# A nanobody against a HeH/LEM domain

The target, a HeH/LEM domain: MAILINRTNHAIFFGSTMLVPARPTEVVGKLTDIKKQYPGIASAMTNGLIESVTAKAAAEALSELASKTLEEIQAYAKEKGIDLTGKTTKEEMLAAVSGV

The starting nanobody: QVKLQESGGGLVQPGESLTLSCAVSVRGMTVGPMGWYRQAPGKQREMVASISYGGGTKYLDSVKGRFTVSRDNTKNTVKLQMNSLKPEDTAIYYCNALASRDGISFLYWGQGTQVTVSS

Structure prediction before any mutation:
Amino acid sequence: MAILINRTNHAIFFGSTMLVPARPTEVVGKLTDIKKQYPGIASAMTNGLIESVTAKAAAEALSELASKTLEEIQAYAKEKGIDLTGKTTKEEMLAAVSGV
Amino acid sequence: QVKLQESGGGLVQPGESLTLSCAVSVRGMTVGPMGWYRQAPGKQREMVASISYGGGTKYLDSVKGRFTVSRDNTKNTVKLQMNSLKPEDTAIYYCNALASRDGISFLYWGQGTQVTVSS
Repeated sequence: MAILINRTNHAIFFGSTMLVPARPTEVVGKLTDIKKQYPGIASAMTNGLIESVTAKAAAEALSELASKTLEEIQAYAKEKGIDLTGKTTKEEMLAAVSGV
Repeated sequence: QVKLQESGGGLVQPGESLTLSCAVSVRGMTVGPMGWYRQAPGKQREMVASISYGGGTKYLDSVKGRFTVSRDNTKNTVKLQMNSLKPEDTAIYYCNALASRDGISFLYWGQGTQVTVSS
């Protein structure tokens, strides 16, 4: 099990996997196998576009997103191009920016 | 890197036409599907038209027969011909593209161009 963070402001796709910006995403398999199957993951990690993290670091990243005020969440979504249309509560907006 | 630049927006009267254009600057990557999306104030961004590398197209039902998407793979340019414009077509229009290398793809968006159809 690998946990990857997309460090860009663009969605990244490989196989059936989507990495939403800033959101930790669990990916099935060993990181070494993923890099062999998708050479672009290896180069993206070398270039700092994708980062492998521990479960603790992933939890901290999600907690940081959850601590934002409603205004900060809206500004973050606008900066990252995340659509909040139809989201009316802080919880809905947090879920949208965290990549649910 | 990859940069998308929209152009061709403006203010028009109902029934008039506009052509939107989006140029994709890319190095070391292959541009696959491209598309046009729009977002009106207070609404979700919605797909308007998409076009595959091979020219297959999809359209939002409300624009079929009025809008035509096309691409020039030599210039990596996608265009949206918008005919018979209506006030409900008023929105910011964004282009997007999937650019791929080495088995992974990145979704890129332009900054958007305003289209306003007076009521």

The nanobody's CDR3 loop runs along the target strand holding I12 and F13. It reaches target H10 and A11 at one end and a helix bearing P39, G40 and I41 at the other, with L49 alongside. Numbering is sequential in each chain, not by an antibody scheme.

All structures here are predicted, and every outcome is scored from them rather than measured. Each variant is built on and compared with the template, the best design so far. All mutations are in the binder.

## CDR3 along the target strand

What happens when S52->T, K58->E, R101->K and F106->E are combined? S52 and K58, in CDR2, have no steady contact, R101 grazes target G40, and F106 rests on target I12 and L49. The predicted effect is strongly negative, and no reliable complex emerges. Placing a charge against two hydrophobic side chains is a plausible cause, though no mutation is isolated.

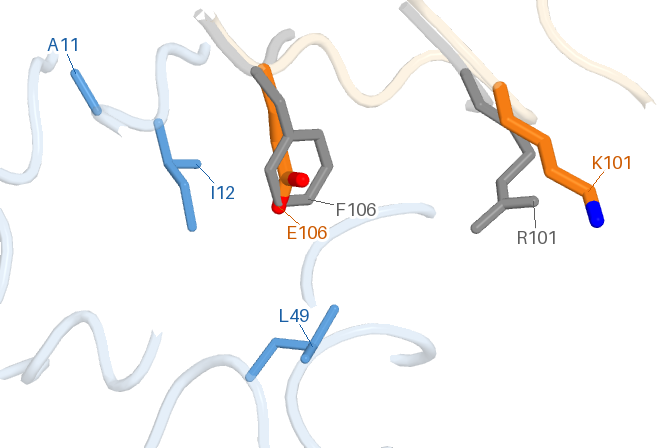
F106->E and R101->K overlaid on the template's pose near target A11, I12 and L49, with old side chains gray, new ones orange and target residues blue. Throughout, dashed lines are the polar contacts of just the one model drawn; the text follows the consensus of the predictions, so the two can differ.

How does F106->Y change the ring that lies on target I12 and L49? The score is about level, and the template stays. Tyrosine keeps I12 but loses steady contact with L49, so the shared aromatic ring may be what matters.

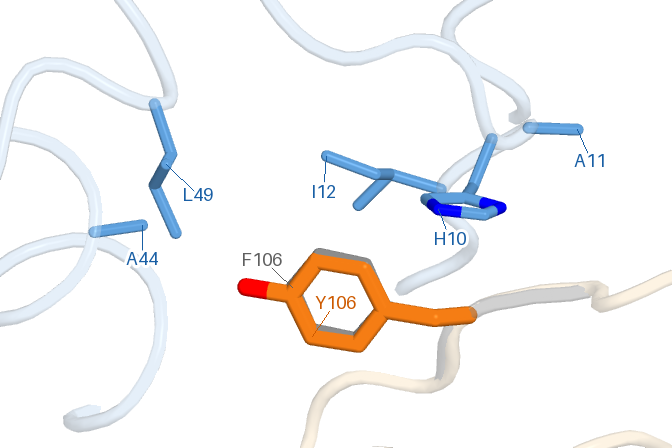
F106->Y with target I12, A44 and L49.

D102 sits against target P39 and forms a backbone hydrogen bond with G40. What does D102->Y do? This variant is inferior by the score. Both interactions persist, so the contacts do not explain the loss.

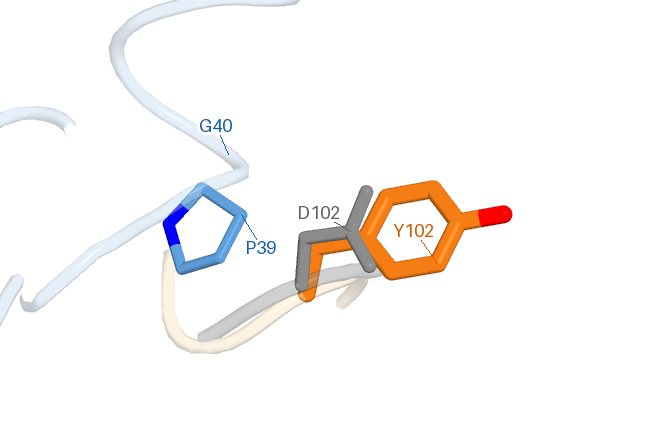
D102->Y with target P39 and G40.

What follows from L98->F, I104->V, F106->Y and L107->M together? L98 touches target F13, I104 touches I12, G40 and I41, and F106 covers I12 and L49. The backbone of L107 hydrogen-bonds to target H10 and A11.

The calculation favors this variant, which becomes the template. F98 stays on target F13, V104 keeps G40 and I41 but releases I12, and Y106 covers I12 and L49. M107 retains the hydrogen bonds and adds packing on A11. Better hydrophobic fit may be responsible, but the credit belongs to the set.

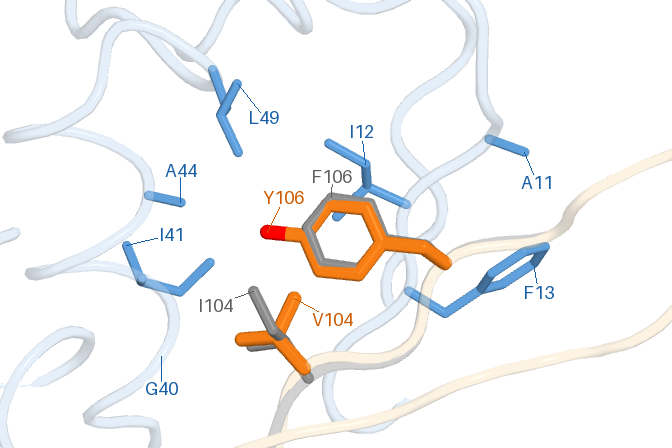
I104->V and F106->Y with target I12, G40, I41 and L49.

How does the template respond to F98->Y, D102->N, Y106->L and Y108->R? The old residues contact target F13, P39 and G40, I12 and L49, and H10, respectively. The variant is heavily disfavored by the calculation and has no dependable docking position. Losing the rings at 106 and 108 could matter, but the causes cannot be separated here.

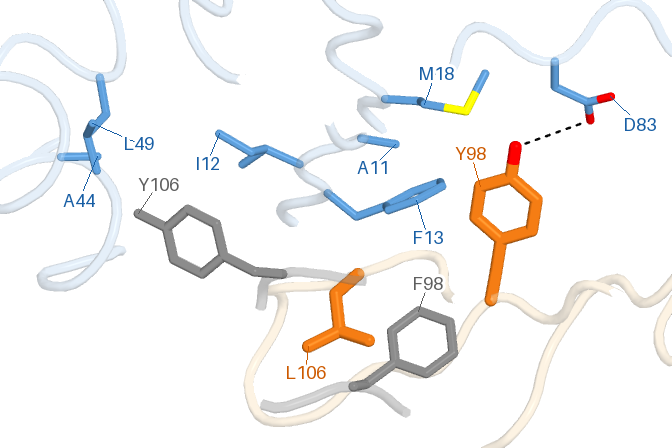
Y106->L and F98->Y with target I12, F13 and L49.

What about F98->Y alone, at the ring lying on target F13? The predicted effect is neutral, and F98 is kept. Tyrosine packs on F13 too, suggesting that the preceding loss needed the other mutations.

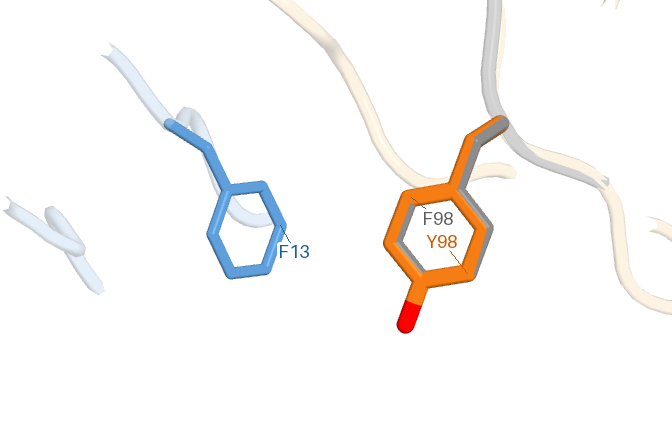
F98->Y with target F13, the old binder overlaid on the new pose.

F98 contacts target F13, R101 grazes G40, G103 brushes F13, F14 and Y38, and Y106 covers I12 and L49. What comes of F98->I, R101->Y, G103->A and Y106->E? By the score the result is far inferior, with no reliable placement on the target. Glutamate again faces a hydrophobic patch, and alanine may crowd the space glycine occupies, though neither is tested alone.

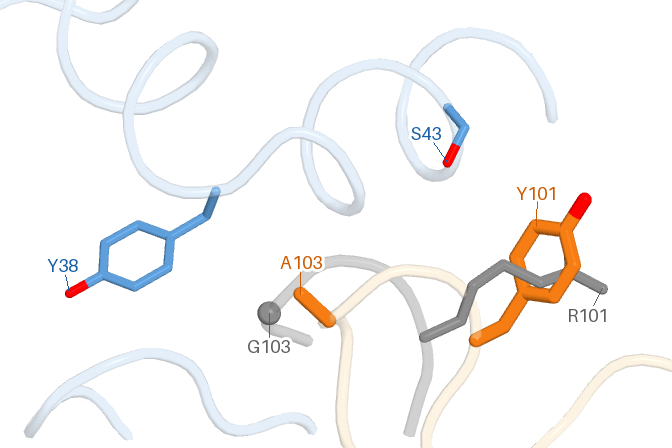
G103->A and R101->Y overlaid on the template's pose near target Y38 and S43.

M107 packs on target A11 and hydrogen-bonds through its backbone to H10 and A11. How does M107->I fare? The calculation strongly disfavors it. Isoleucine keeps all these interactions and even adds packing on target F13, so the contacts do not account for the drop. Branching next to the backbone may fit less well than methionine's flexible chain.

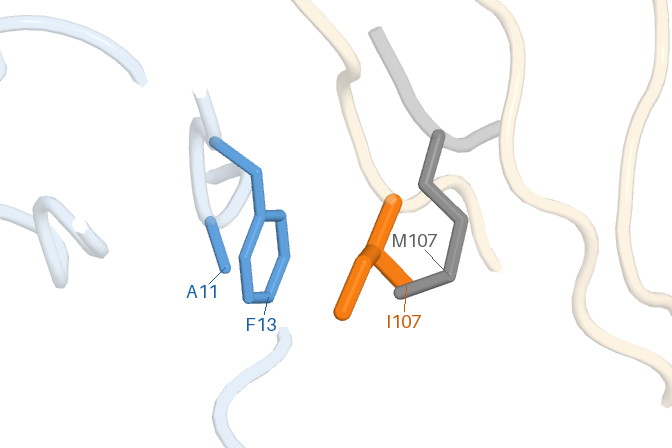
M107->I with target A11 and F13.

What is the effect of Y106->S, where tyrosine covers target I12 and L49? The predicted effect is large and negative, and the binding pose becomes uncertain. Serine has a hydroxyl but no ring, and probably leaves the hydrophobic patch uncovered.

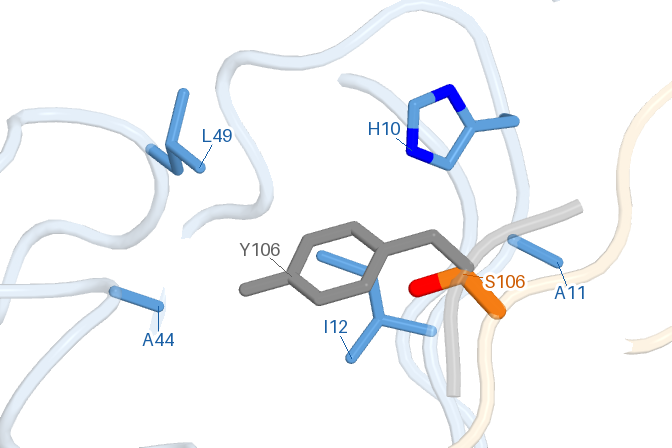
Y106->S with target I12, A44 and L49.

## CDR2 and the middle of CDR3

Y53, in CDR2, makes no steady contact with the target. What does Y53->R do? The variant is superior by the score and becomes the template. Arginine makes no steady contact either, so the contacts leave the gain unexplained. An indirect effect on charge or loop shape is possible.

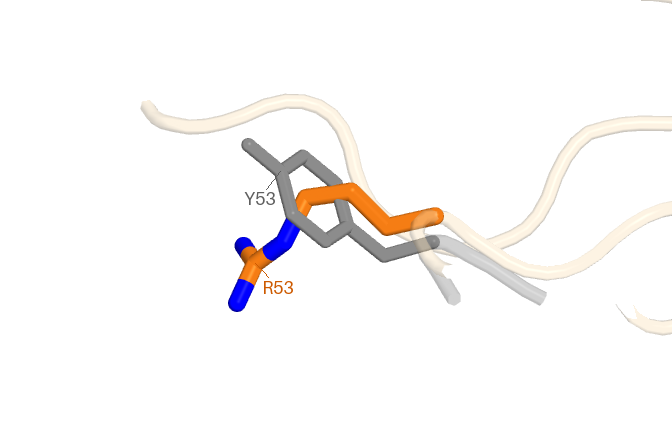
Y53->R, with no target residue close enough to draw.

How does V104->S affect the residue that sits on target G40 and I41? It is sharply disfavored by the calculation, and no trustworthy complex is predicted. Both valine and isoleucine have occupied this site in modelled complexes, so it probably needs a nonpolar side chain.

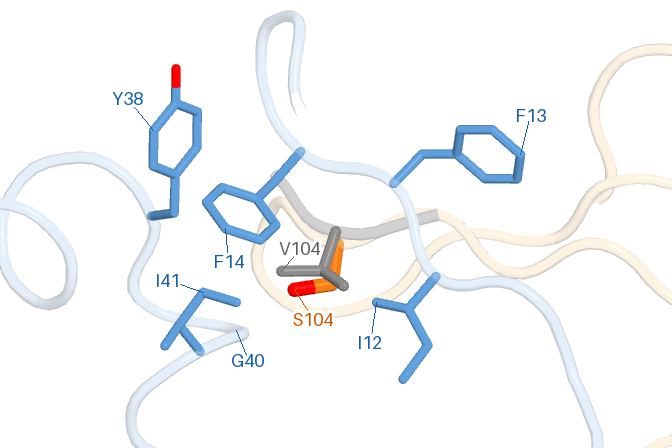
V104->S overlaid on the template's pose near target I12, G40 and I41.

What happens with Y106->L alone, again facing target I12 and L49? The variant is much inferior by the score. Leucine touches only I12, while binder framework residue Q39 gains a hydrogen bond to target T85. Since tyrosine once lost L49 at no cost, the likelier problem is the missing broad, flat ring.

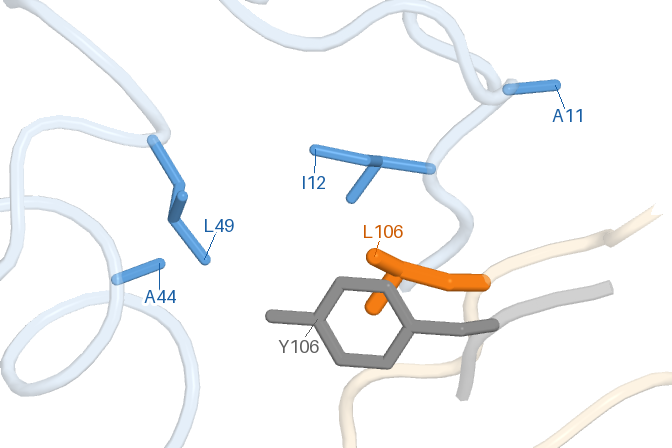
Y106->L with target I12, A44 and L49.

R101 only grazes target G40. Where does R101->Q leave the design? The calculation has no real preference, and R101 stays. Glutamine makes the same faint contact, suggesting that the positive charge contributes little.

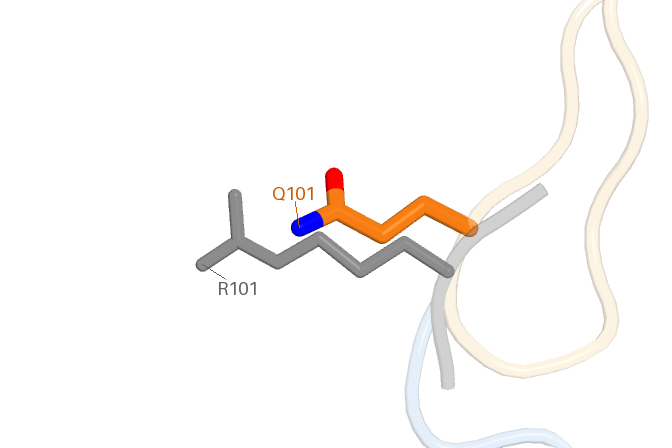
R101->Q, with no target residue close enough to draw.

What do R101->S, V104->I, Y106->R and M107->W produce together? R101 skims target G40, V104 rests on G40 and I41, Y106 covers I12 and L49, and M107 packs and hydrogen-bonds at A11. The predicted effect is strongly negative, leaving no settled pose. A charge at 106 or a bulky ring at 107 could each be responsible.

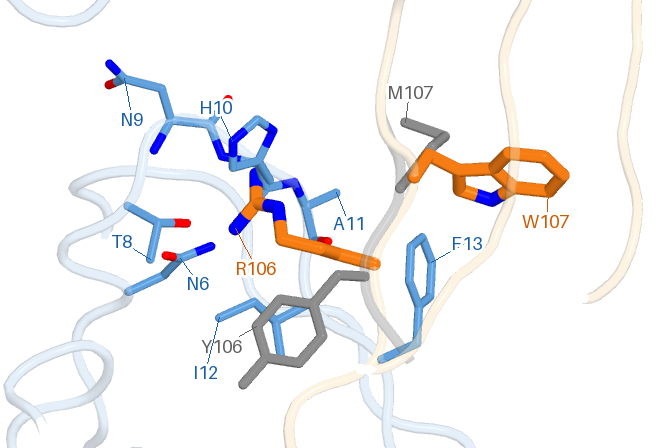
M107->W and Y106->R overlaid on the template's pose near target A11, I12 and F13.

D102 meets target P39 and G40, G103 brushes F13, F14 and Y38, V104 rests on G40 and I41, and Y108 lies on H10. What is the result of D102->N, G103->L, V104->Y and Y108->N? The calculation disfavors it by a wide margin and cannot place the binder reliably. Enlarging two neighbors may overfill the space between the target's strand and helix, although the other mutations could contribute.

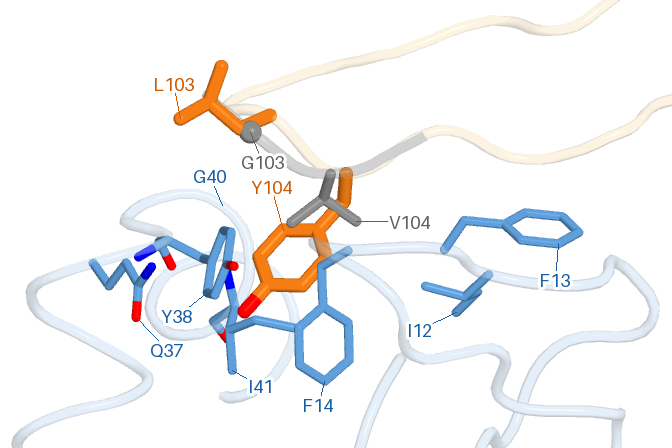
G103->L and V104->Y overlaid on the template's pose near target F13, F14, Y38 and I41.

S105 forms a backbone-to-backbone hydrogen bond with target F13. How does S105->Y turn out? It is far inferior by the score, without a dependable pose. Tyrosine could form the same backbone bond, so its bulk probably interferes with the close approach of the two chains.

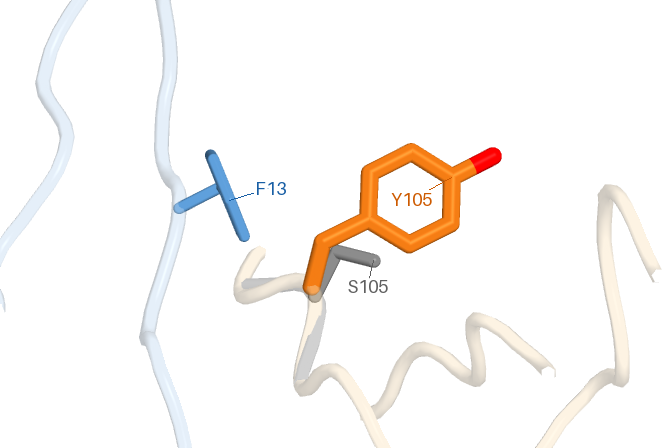
S105->Y overlaid on the template's pose near target F13.

## CDR1 and the flanks of CDR3

G32, in CDR1, has no steady target contact. What does G32->N change? The predicted effect is positive, and this variant becomes the template. Asparagine also stays out of steady contact, so the interface offers no direct explanation. Replacing glycine may restrict the loop's flexibility.

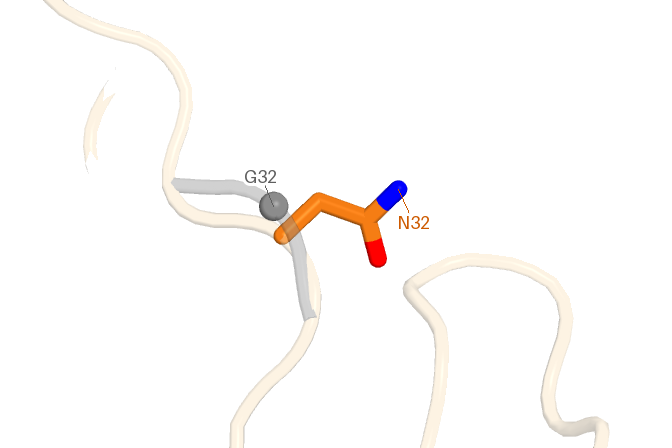
G32->N, with the old binder overlaid on the new pose and no target residue close enough to draw.

How do F98->Y, R101->L, Y106->L and Y108->H perform together? The old residues lie on target F13, faintly on G40, on I12 and L49, and on H10, respectively. The combination is strongly disfavored by the calculation. Y98 keeps F13 and adds a hydrogen bond to the target A11 backbone, L101 still grazes G40, and L106 reaches both I12 and L49. H108 loses H10. Y106->L was very costly alone and may be enough to explain this, though losing H10 could add to it.

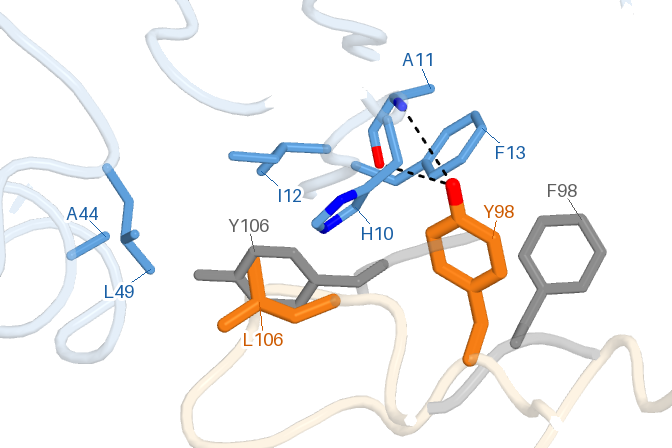
Y106->L and F98->Y with target A11, I12, F13 and L49.

M107 packs on target A11, with backbone hydrogen bonds to H10 and A11. What does M107->L, restoring the starting residue, do? The score rates it inferior. Leucine makes the same contacts, so they do not explain the difference. With both leucine and isoleucine behind methionine, an unbranched chain seems to fit best.

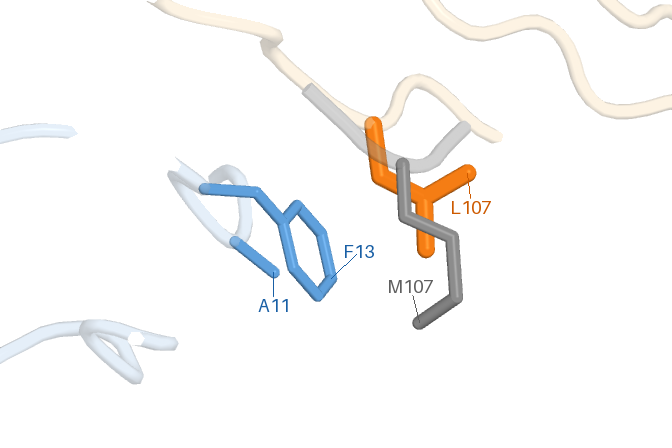
M107->L with target A11 and F13.

## What the target wants

The best design carries G32->N, Y53->R, L98->F, I104->V, F106->Y and L107->M. It is far superior to the start by the score, and its interface is predicted with confidence.

Its sequence: QVKLQESGGGLVQPGESLTLSCAVSVRGMTVNPMGWYRQAPGKQREMVASISRGGGTKYLDSVKGRFTVSRDNTKNTVKLQMNSLKPEDTAIYYCNAFASRDGVSYMYWGQGTQVTVSS

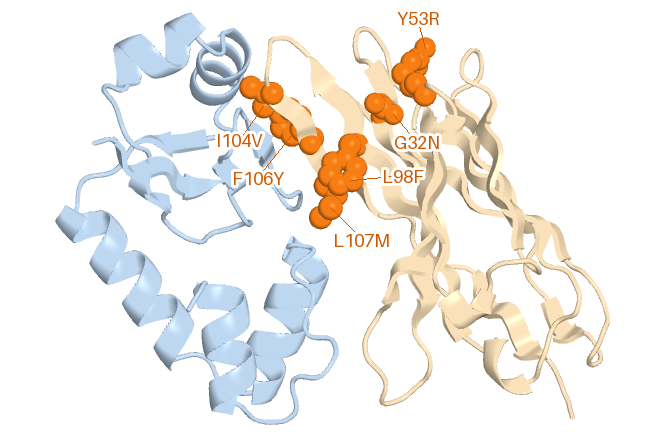
The whole final complex, with the target pale blue, the binder pale orange and side chains that differ from the start as orange spheres.

The predictions favor a CDR3 whose backbone hydrogen-bonds to the target, from binder 102 to G40, 105 to F13, and 107 to H10 and A11. Around that backbone, they favor F or Y at 106 over target I12 and L49, a compact hydrophobic residue at 104 against G40 and I41, and methionine at 107 on A11. Either F or Y serves at 98 against target F13. Binder Y108 on target H10 and Q39 hydrogen-bonded to T85 complete the interface, though neither is tested alone. Position 101 tolerates glutamine, and N32 and R53 are favored despite lacking steady contacts.

The calculations argue against losing the ring at 106, serine at 104, tyrosine at 102 or 105, and branched side chains at 107. Charges at 106 and larger residues at 103 appear only in strongly disfavored combinations, so the case against them is less direct.